# Side-chain changes in an antibody Fv directed at a DUF302 protein

The target is a DUF302 domain-containing protein from Caldilineaceae.

Target sequence: MDVASFIEETLLGLAGIPQIVDSMVNVEGPVADGFGFVDDALYLRFYFNERTGTTAFALIQSDERVWGIDCDNRRGWHLHPVDAAQRHEPSDPKTIGEIMGLIAAALEAIVSSAS

Starting Fv, with heavy (HC) and light (LC) chains each numbered sequentially: VH: EVQLVQSGAEVKKPGASVKVSCKASGYTFTILNIYWVRQAPGQGLEWIGEIIIEFDVTNFNEKFKSRATLTVDTSTSTAYLELSSLRSEDTAVYYCARLLPRQYWGQGTLVTVSS VL: DIQMTQSPSSLSASVGDRVTITCKASQNIYIALAWFQQKPGKAPKGLIYSASKLLSGVPSRFSGSGSGTDFTLTISSLQPEDFATYYCQQLNNNPFTFGQGTKVEIK

The two are predicted to dock like this:
């Protein structure tokens, strides 16, 4: 997967998540680094490096990570679940579409518990 | 509350190096980027570069790429800018900042380069 | 590089005046624009992110608008503490570039 494809699939997926009202992405060479905004306190950070294959998605609430899924060469795919975001739980490889589903589910859980 | 606290003012001779520190608190240090910006006396602001801490990736303004080094110490939540081969035109206030998704600025570090 | 052009370079105003500052990007930056305030000898202080959203603790007299290439910062009723220099910054592409600043002075 190249950086252009990652951006296209990610932004398309984010557009399908009703809590995400805006997004931005910064591209520098092989790297995409971006955000999907829910509100002032809650947002998604995403990162992709086409050179290394490093891929990460993190939900940040009040300046703390509250959920994540990432892949790097050292650990492979890992999940940081909503109830234990500091843990690294092994995960099967995920497509961007599957990750968008996980993000939507995590956002539903976070938004419901905050209300 | 998010805080970026920088090291104190420095006086250097031409040809020396300077290393400015930036201690972060109030957020998960590794999930967001640290940016470096400078402002020469009576001048506008100039972006030096960024470090993507979680993935150890640095990006620089081309003007500084050959002389600037950005590092972090995650155990102390501290970022560093090192600028080598100093010249009198490097006299400036150096800032660390988070710029994305929203701004938090350090207090600045005056570096004076004089004979 | 994306050039950011602020207008005006300086202005004189009285307490209570409505102040409008504009920022033009040399290419589309969508909403990736921030505004910040700087007083002499002080660090920059963030005001607006994502073109229109206020940072926490920023008074509601500050507002931002625009998208694409044309952006505006408005101070609805200028206060004594608002006499400062104001900068815009684009955050769409590296290097992140700044406007040249707008100095707001007492009339």

All structures and binding effects described here are predictions rather than measurements.

## The heavy-chain loops and CDR-L3

The first design is HC T28H + HC N33Y. In the starting Fv, HC T28 hydrogen-bonds to target D63 and E64, and HC N33 to target D33 and R45. With these changes, the binder is predicted to bind far less tightly. No reliable complex emerges; tyrosine may be too large for the asparagine's polar site, but either change could be responsible.

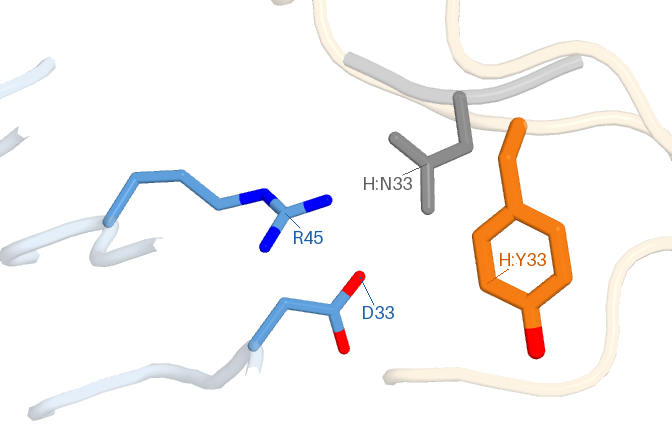
HC N33Y beside target D33 and R45, with the old side chain gray, the new one orange and target residues blue. The close-ups each come from a single predicted structure, whose polar contacts are dashed; only those that persist from model to model count as bonds in the text.

HC L32Y + LC F96K replaces residues that rest against target F35 and N26, respectively. This variant is expected to leave the binder less able to bind. The tyrosine hydrogen-bonds to target Y43 and D63 and the lysine to target N26, while LC N92 loses its backbone bond to N26. The new polar contacts may not repay the lost packing.

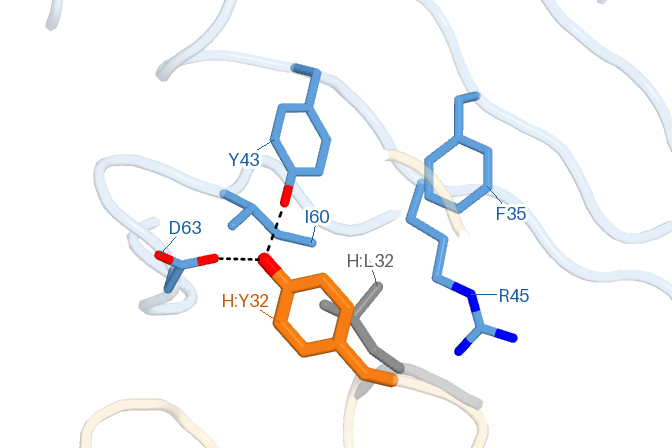
HC L32Y with target F35, Y43, R45, I60 and D63.

HC R102A shortens a CDR-H3 side chain that hydrogen-bonds to the backbone of target D40. Predicted binding worsens sharply, and the Fv cannot be placed with confidence. The arginine's reach and positive charge probably help secure this acidic loop.

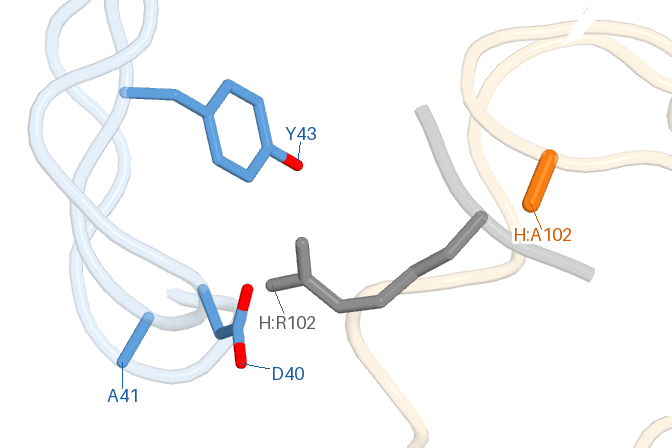
HC R102A with target D40, A41 and Y43.

HC L100F enlarges a residue lying against target M24 and F35. The change is expected to lower affinity. Phenylalanine keeps both partners, but hydrogen bonds disappear from HC R102 and LC Y49 to target D40, and from LC N92 to target N26. The ring may push neighbouring parts of the interface apart.

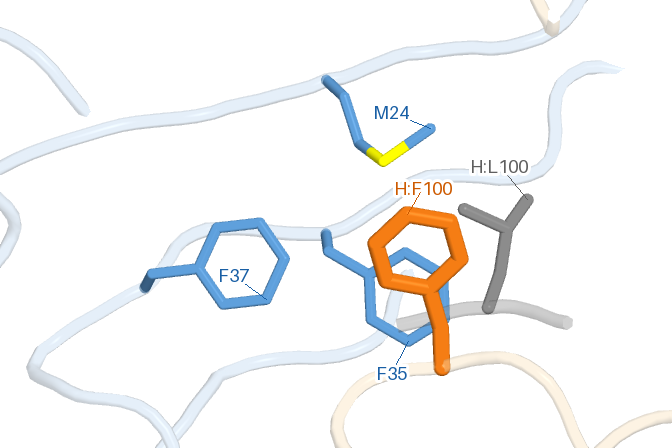
HC L100F with target M24, F35 and F37.

HC T28V + HC R102L puts aliphatic groups in place of the threonine bonded to target D63 and E64 and the arginine bonded to target D40. The modelled binder holds the target far less tightly, so the starting Fv remains the incumbent. No dependable pose is found. Given the alanine result, losing the arginine could suffice, leaving the valine's effect unknown.

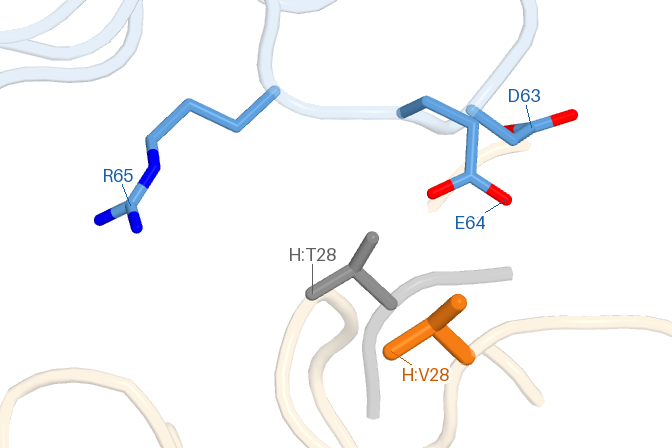
HC T28V laid onto the earlier pose, with target D63, E64 and R65.

HC F55Y + HC L99N alters a ring that meets target Y47, T54 and A56, and a leucine with no stable target contact. The variant is predicted to be better able to bind, and becomes the incumbent. HC N99 now touches target F35, while the tyrosine keeps Y47 and T54 but not A56. Elsewhere, HC V2, L32 and I52 gain contacts with target D63, I60 and D33, respectively, and HC T28 loses its backbone bond. The heavy-chain loops seem to resettle, though this pair alone cannot show which change helps.

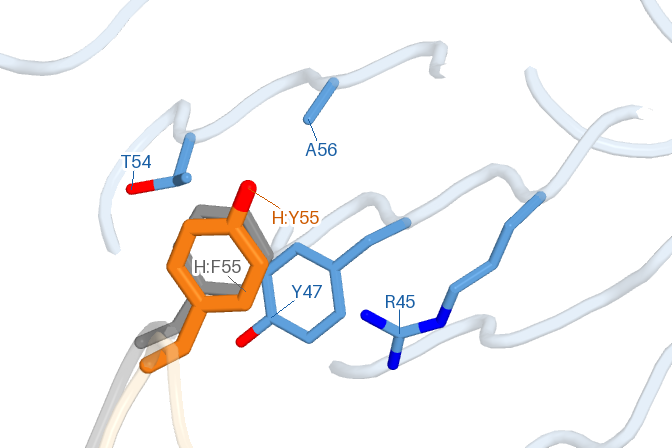
HC F55Y with target R45, Y47, T54 and A56.

## The light chain near target M24 and D40

LC Y49L changes a framework tyrosine that lies against target F37 and D40 and hydrogen-bonds to the D40 backbone. Computed binding worsens greatly. Leucine contacts target M24 instead, suggesting that the ring and hydroxyl are needed to span the aromatic patch and the adjacent loop.

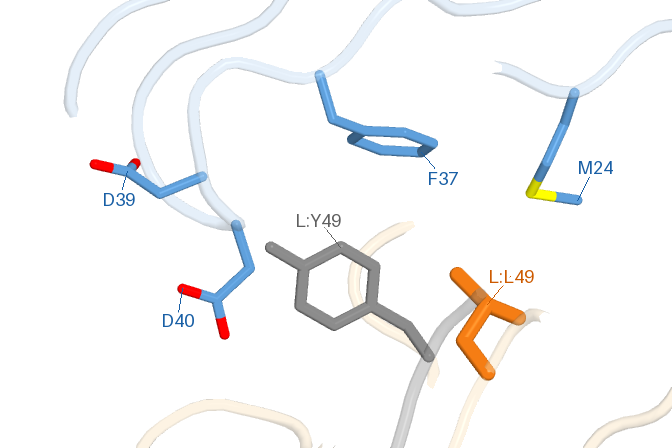
LC Y49L with target M24, F37, D39 and D40.

LC A32F replaces an alanine in contact with target M24. It is expected to lower affinity severely, and yields no trustworthy complex. A site that fits a methyl group probably has no room for a phenyl ring.

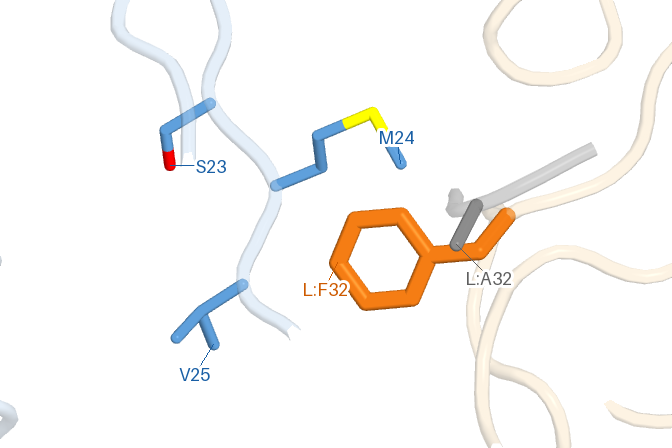
LC A32F with target S23, M24 and V25.

## CDR-H2 and the acidic surface

In HC Y55H + HC N59D, the outgoing tyrosine touches target Y47 and T54, and the asparagine touches target E28. With this pair, the binder is predicted to bind much less tightly. Histidine retains only Y47, the aspartate sits near E28, and HC E54 approaches target D70. Repulsion between these acids is a plausible cause.

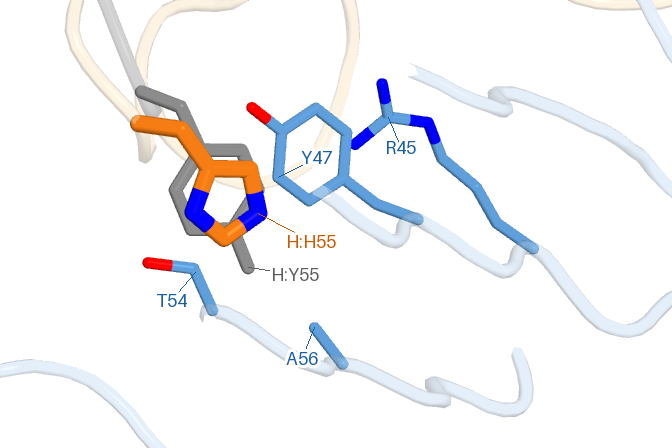
HC Y55H with target R45, Y47, T54 and A56.

HC R98K exchanges the arginine that forms a salt bridge with target D63. The variant is expected to be far less able to bind. Lysine preserves the bridge, but HC L32 loses target F35 and I60, and HC I52 loses target D33. Charge alone seems insufficient; the broad guanidinium group may also position the surrounding loops.

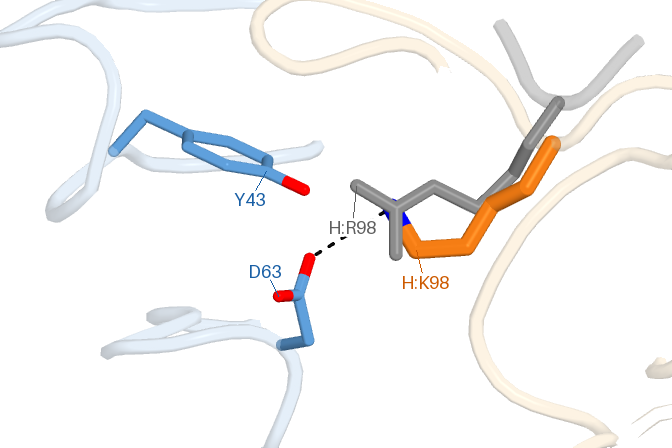
HC R98K with target Y43 and D63.

HC N33Y + HC N59D replaces the asparagine bonded to target D33 and R45 and the one beside target E28. Predicted binding worsens greatly, with no credible pose. Crowding and charge repulsion could both contribute, but neither change is examined alone.

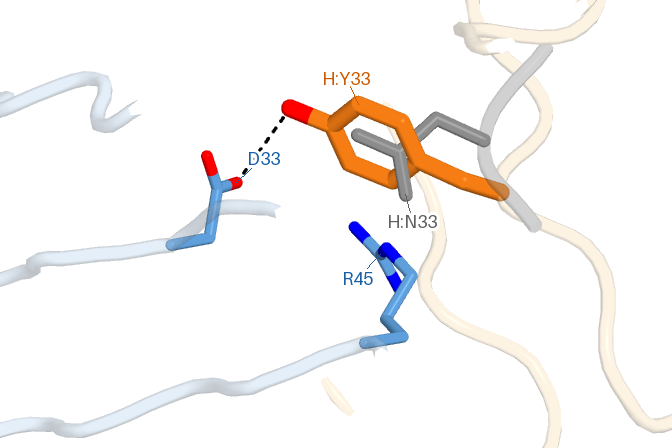
HC N33Y with target D33 and R45.

HC Y55N substitutes a small amide for the ring against target Y47 and T54. It is expected to leave affinity roughly intact, and the incumbent stays. Asparagine touches only Y47, so the tyrosine's contact with T54 seems to add little. This also casts suspicion on HC N59D in the earlier histidine design.

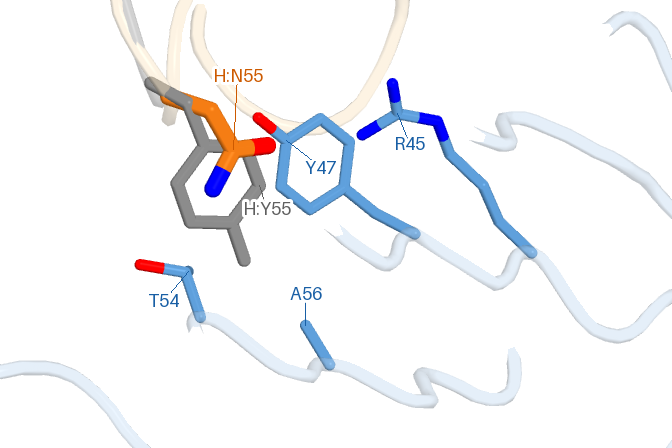
HC Y55N with target R45, Y47, T54 and A56.

LC L55G + LC S56F changes two CDR-L2 partners of target D40: the leucine lies against it, and the serine hydrogen-bonds through both backbone and side chain. The modelled binder binds far less tightly, and its placement becomes uncertain. Glycine may loosen the loop, while phenylalanine offers the aspartate no hydroxyl.

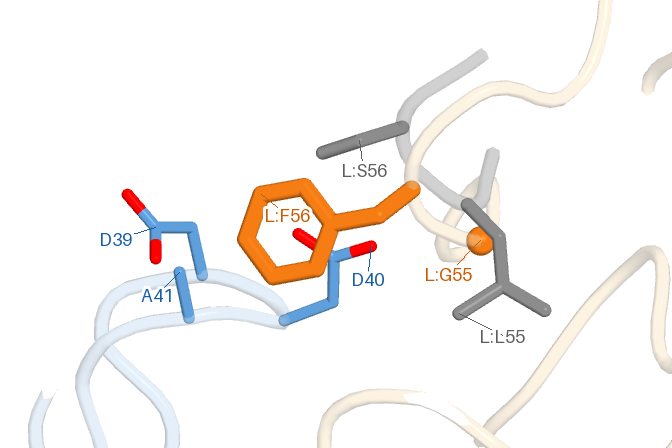
LC L55G + LC S56F laid onto the earlier pose, with target D39, D40 and A41.

HC Y55F restores the original residue where tyrosine contacts target Y47 and T54. This variant is predicted to be better able to bind, and becomes the incumbent. Phenylalanine regains target A56, which tyrosine, histidine and asparagine all miss, so a nonpolar ring tip probably suits this spot. The Fv now differs from the start only by HC L99N, which isolates that change as beneficial in the model.

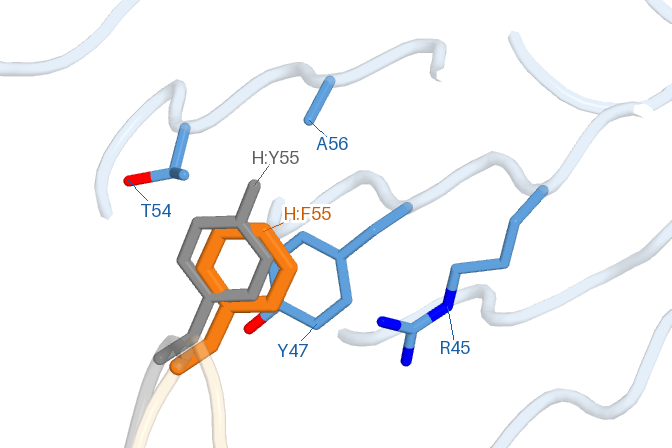
HC Y55F with target R45, Y47, T54 and A56.

## Contacts across both chains

HC I31L + LC F96L changes an isoleucine against target I60 and E64 and a phenylalanine against target N26. Computed binding improves, and both changes enter the incumbent. HC L31 meets target E64 and R65, and its backbone bonds to target R45. LC L96 only grazes target N26, but LC L91 and N94 gain hydrogen bonds to it, and HC L100 reaches target F37. Removing the ring may let CDR-L3 settle closer, although the credit cannot be divided.

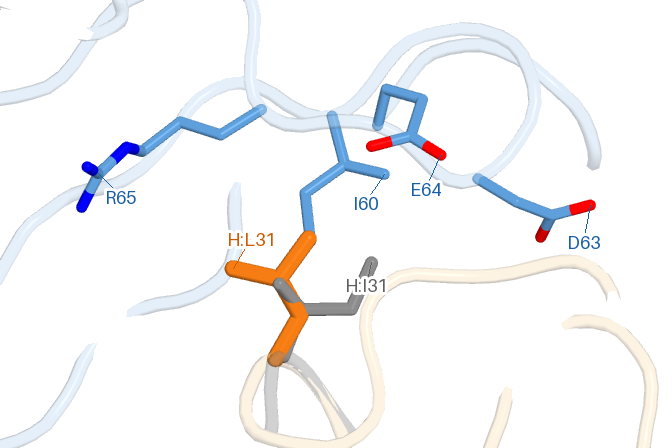
HC I31L with target I60, D63, E64 and R65.

HC L31E + HC R98P replaces that leucine, with its contacts to target R45, E64 and R65, and the arginine paired with target D63. The pair is expected to lower affinity drastically, and no reliable structure results. Proline cannot form the salt bridge and may distort CDR-H3, while glutamate would add negative charge near target E64.

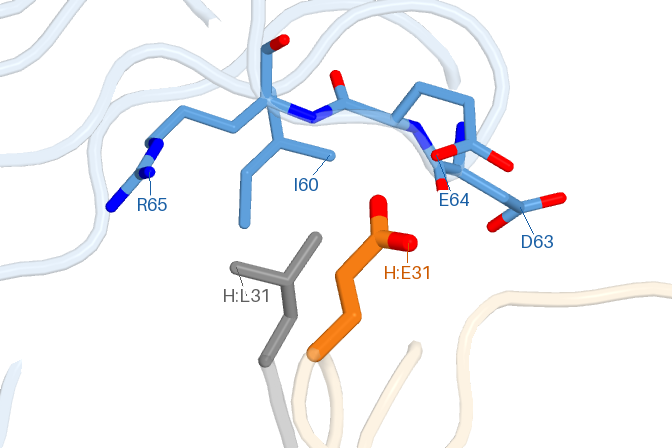
HC L31E laid onto the earlier pose, with target I60, D63, E64 and R65.

In HC I52V + LC N94F, the original isoleucine touches target D33 and Y47, and the asparagine hydrogen-bonds to target N26 and E28. The binder is predicted to bind much less tightly. Valine keeps only Y47, and phenylalanine lies against N26 and E28 without bonding to them. Shorter reach and unsatisfied polar groups may both matter, and packing against target M24 and F37 also thins.

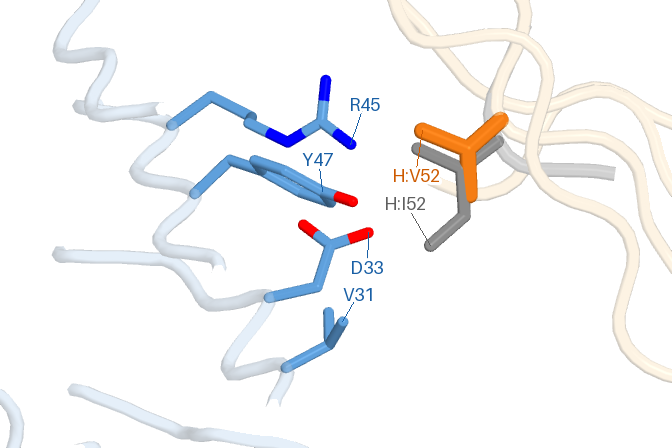
HC I52V with target V31, D33, R45 and Y47.

LC Y49I + LC S56I replaces two residues that hydrogen-bond to target D40, the tyrosine also covering target F37 and D39. The variant is expected to be far less able to bind. Neither isoleucine keeps a stable target contact, and LC S50 and K53 lose target D22. As with LC Y49L, aliphatic groups seem poorly suited to this acidic edge.

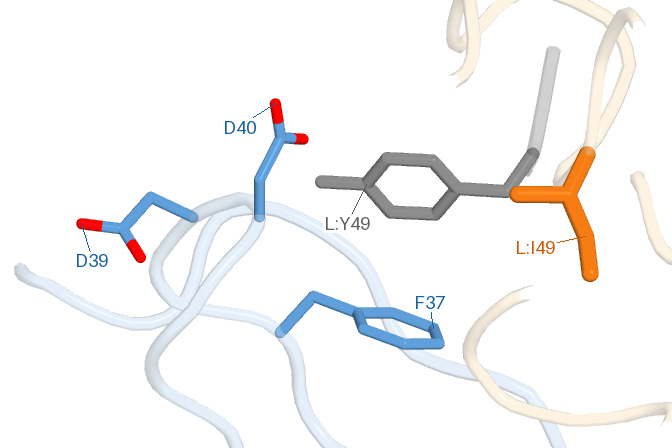
LC Y49I with target F37, D39 and D40.

## The interface as a whole

The best design overall carries HC I31L + HC L99N + LC F96L. It has a confidently modelled interface and is predicted to bind far better than the starting Fv.

Final sequence: VH: EVQLVQSGAEVKKPGASVKVSCKASGYTFTLLNIYWVRQAPGQGLEWIGEIIIEFDVTNFNEKFKSRATLTVDTSTSTAYLELSSLRSEDTAVYYCARNLPRQYWGQGTLVTVSS VL: DIQMTQSPSSLSASVGDRVTITCKASQNIYIALAWFQQKPGKAPKGLIYSASKLLSGVPSRFSGSGSGTDFTLTISSLQPEDFATYYCQQLNNNPLTFGQGTKVEIK

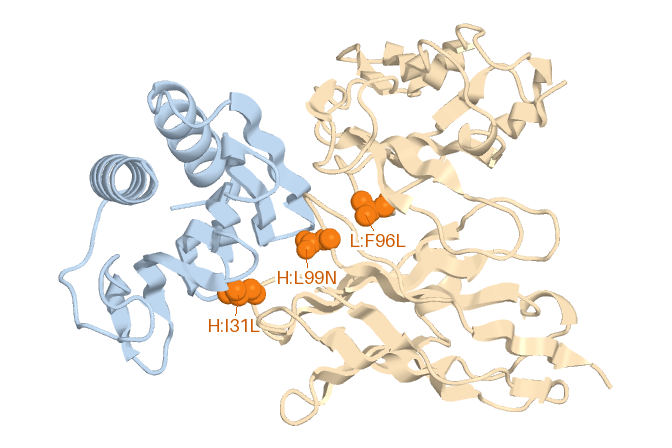
The final complex, with the target pale blue, the binder pale orange and side chains that differ from the start as orange spheres.

The predictions favor a binder that holds two acidic loop residues with closely matched partners. Target D40 takes an arginine at HC 102, a tyrosine at LC 49 and, on evidence from paired changes, leucine and serine at LC 55 and 56. Target D63 takes an arginine at HC 98, where even lysine falls well short.

On the hydrophobic patch of target M24, F35 and F37, the models prefer modest size: alanine at LC 32, leucine at HC 100 and asparagine at HC 99. Phenylalanine at HC 55 best suits target Y47, T54 and A56. Leucines at HC 31 and LC 96 are favored as a pair. Paired changes also suggest keeping isoleucine at HC 52 and the hydrogen-bonding asparagines at HC 33 and LC 94.

The predictions argue against adding aromatic bulk near target M24, replacing the polar partners of target D40 with hydrophobic residues and, less certainly, placing acids beside target E28 or E64.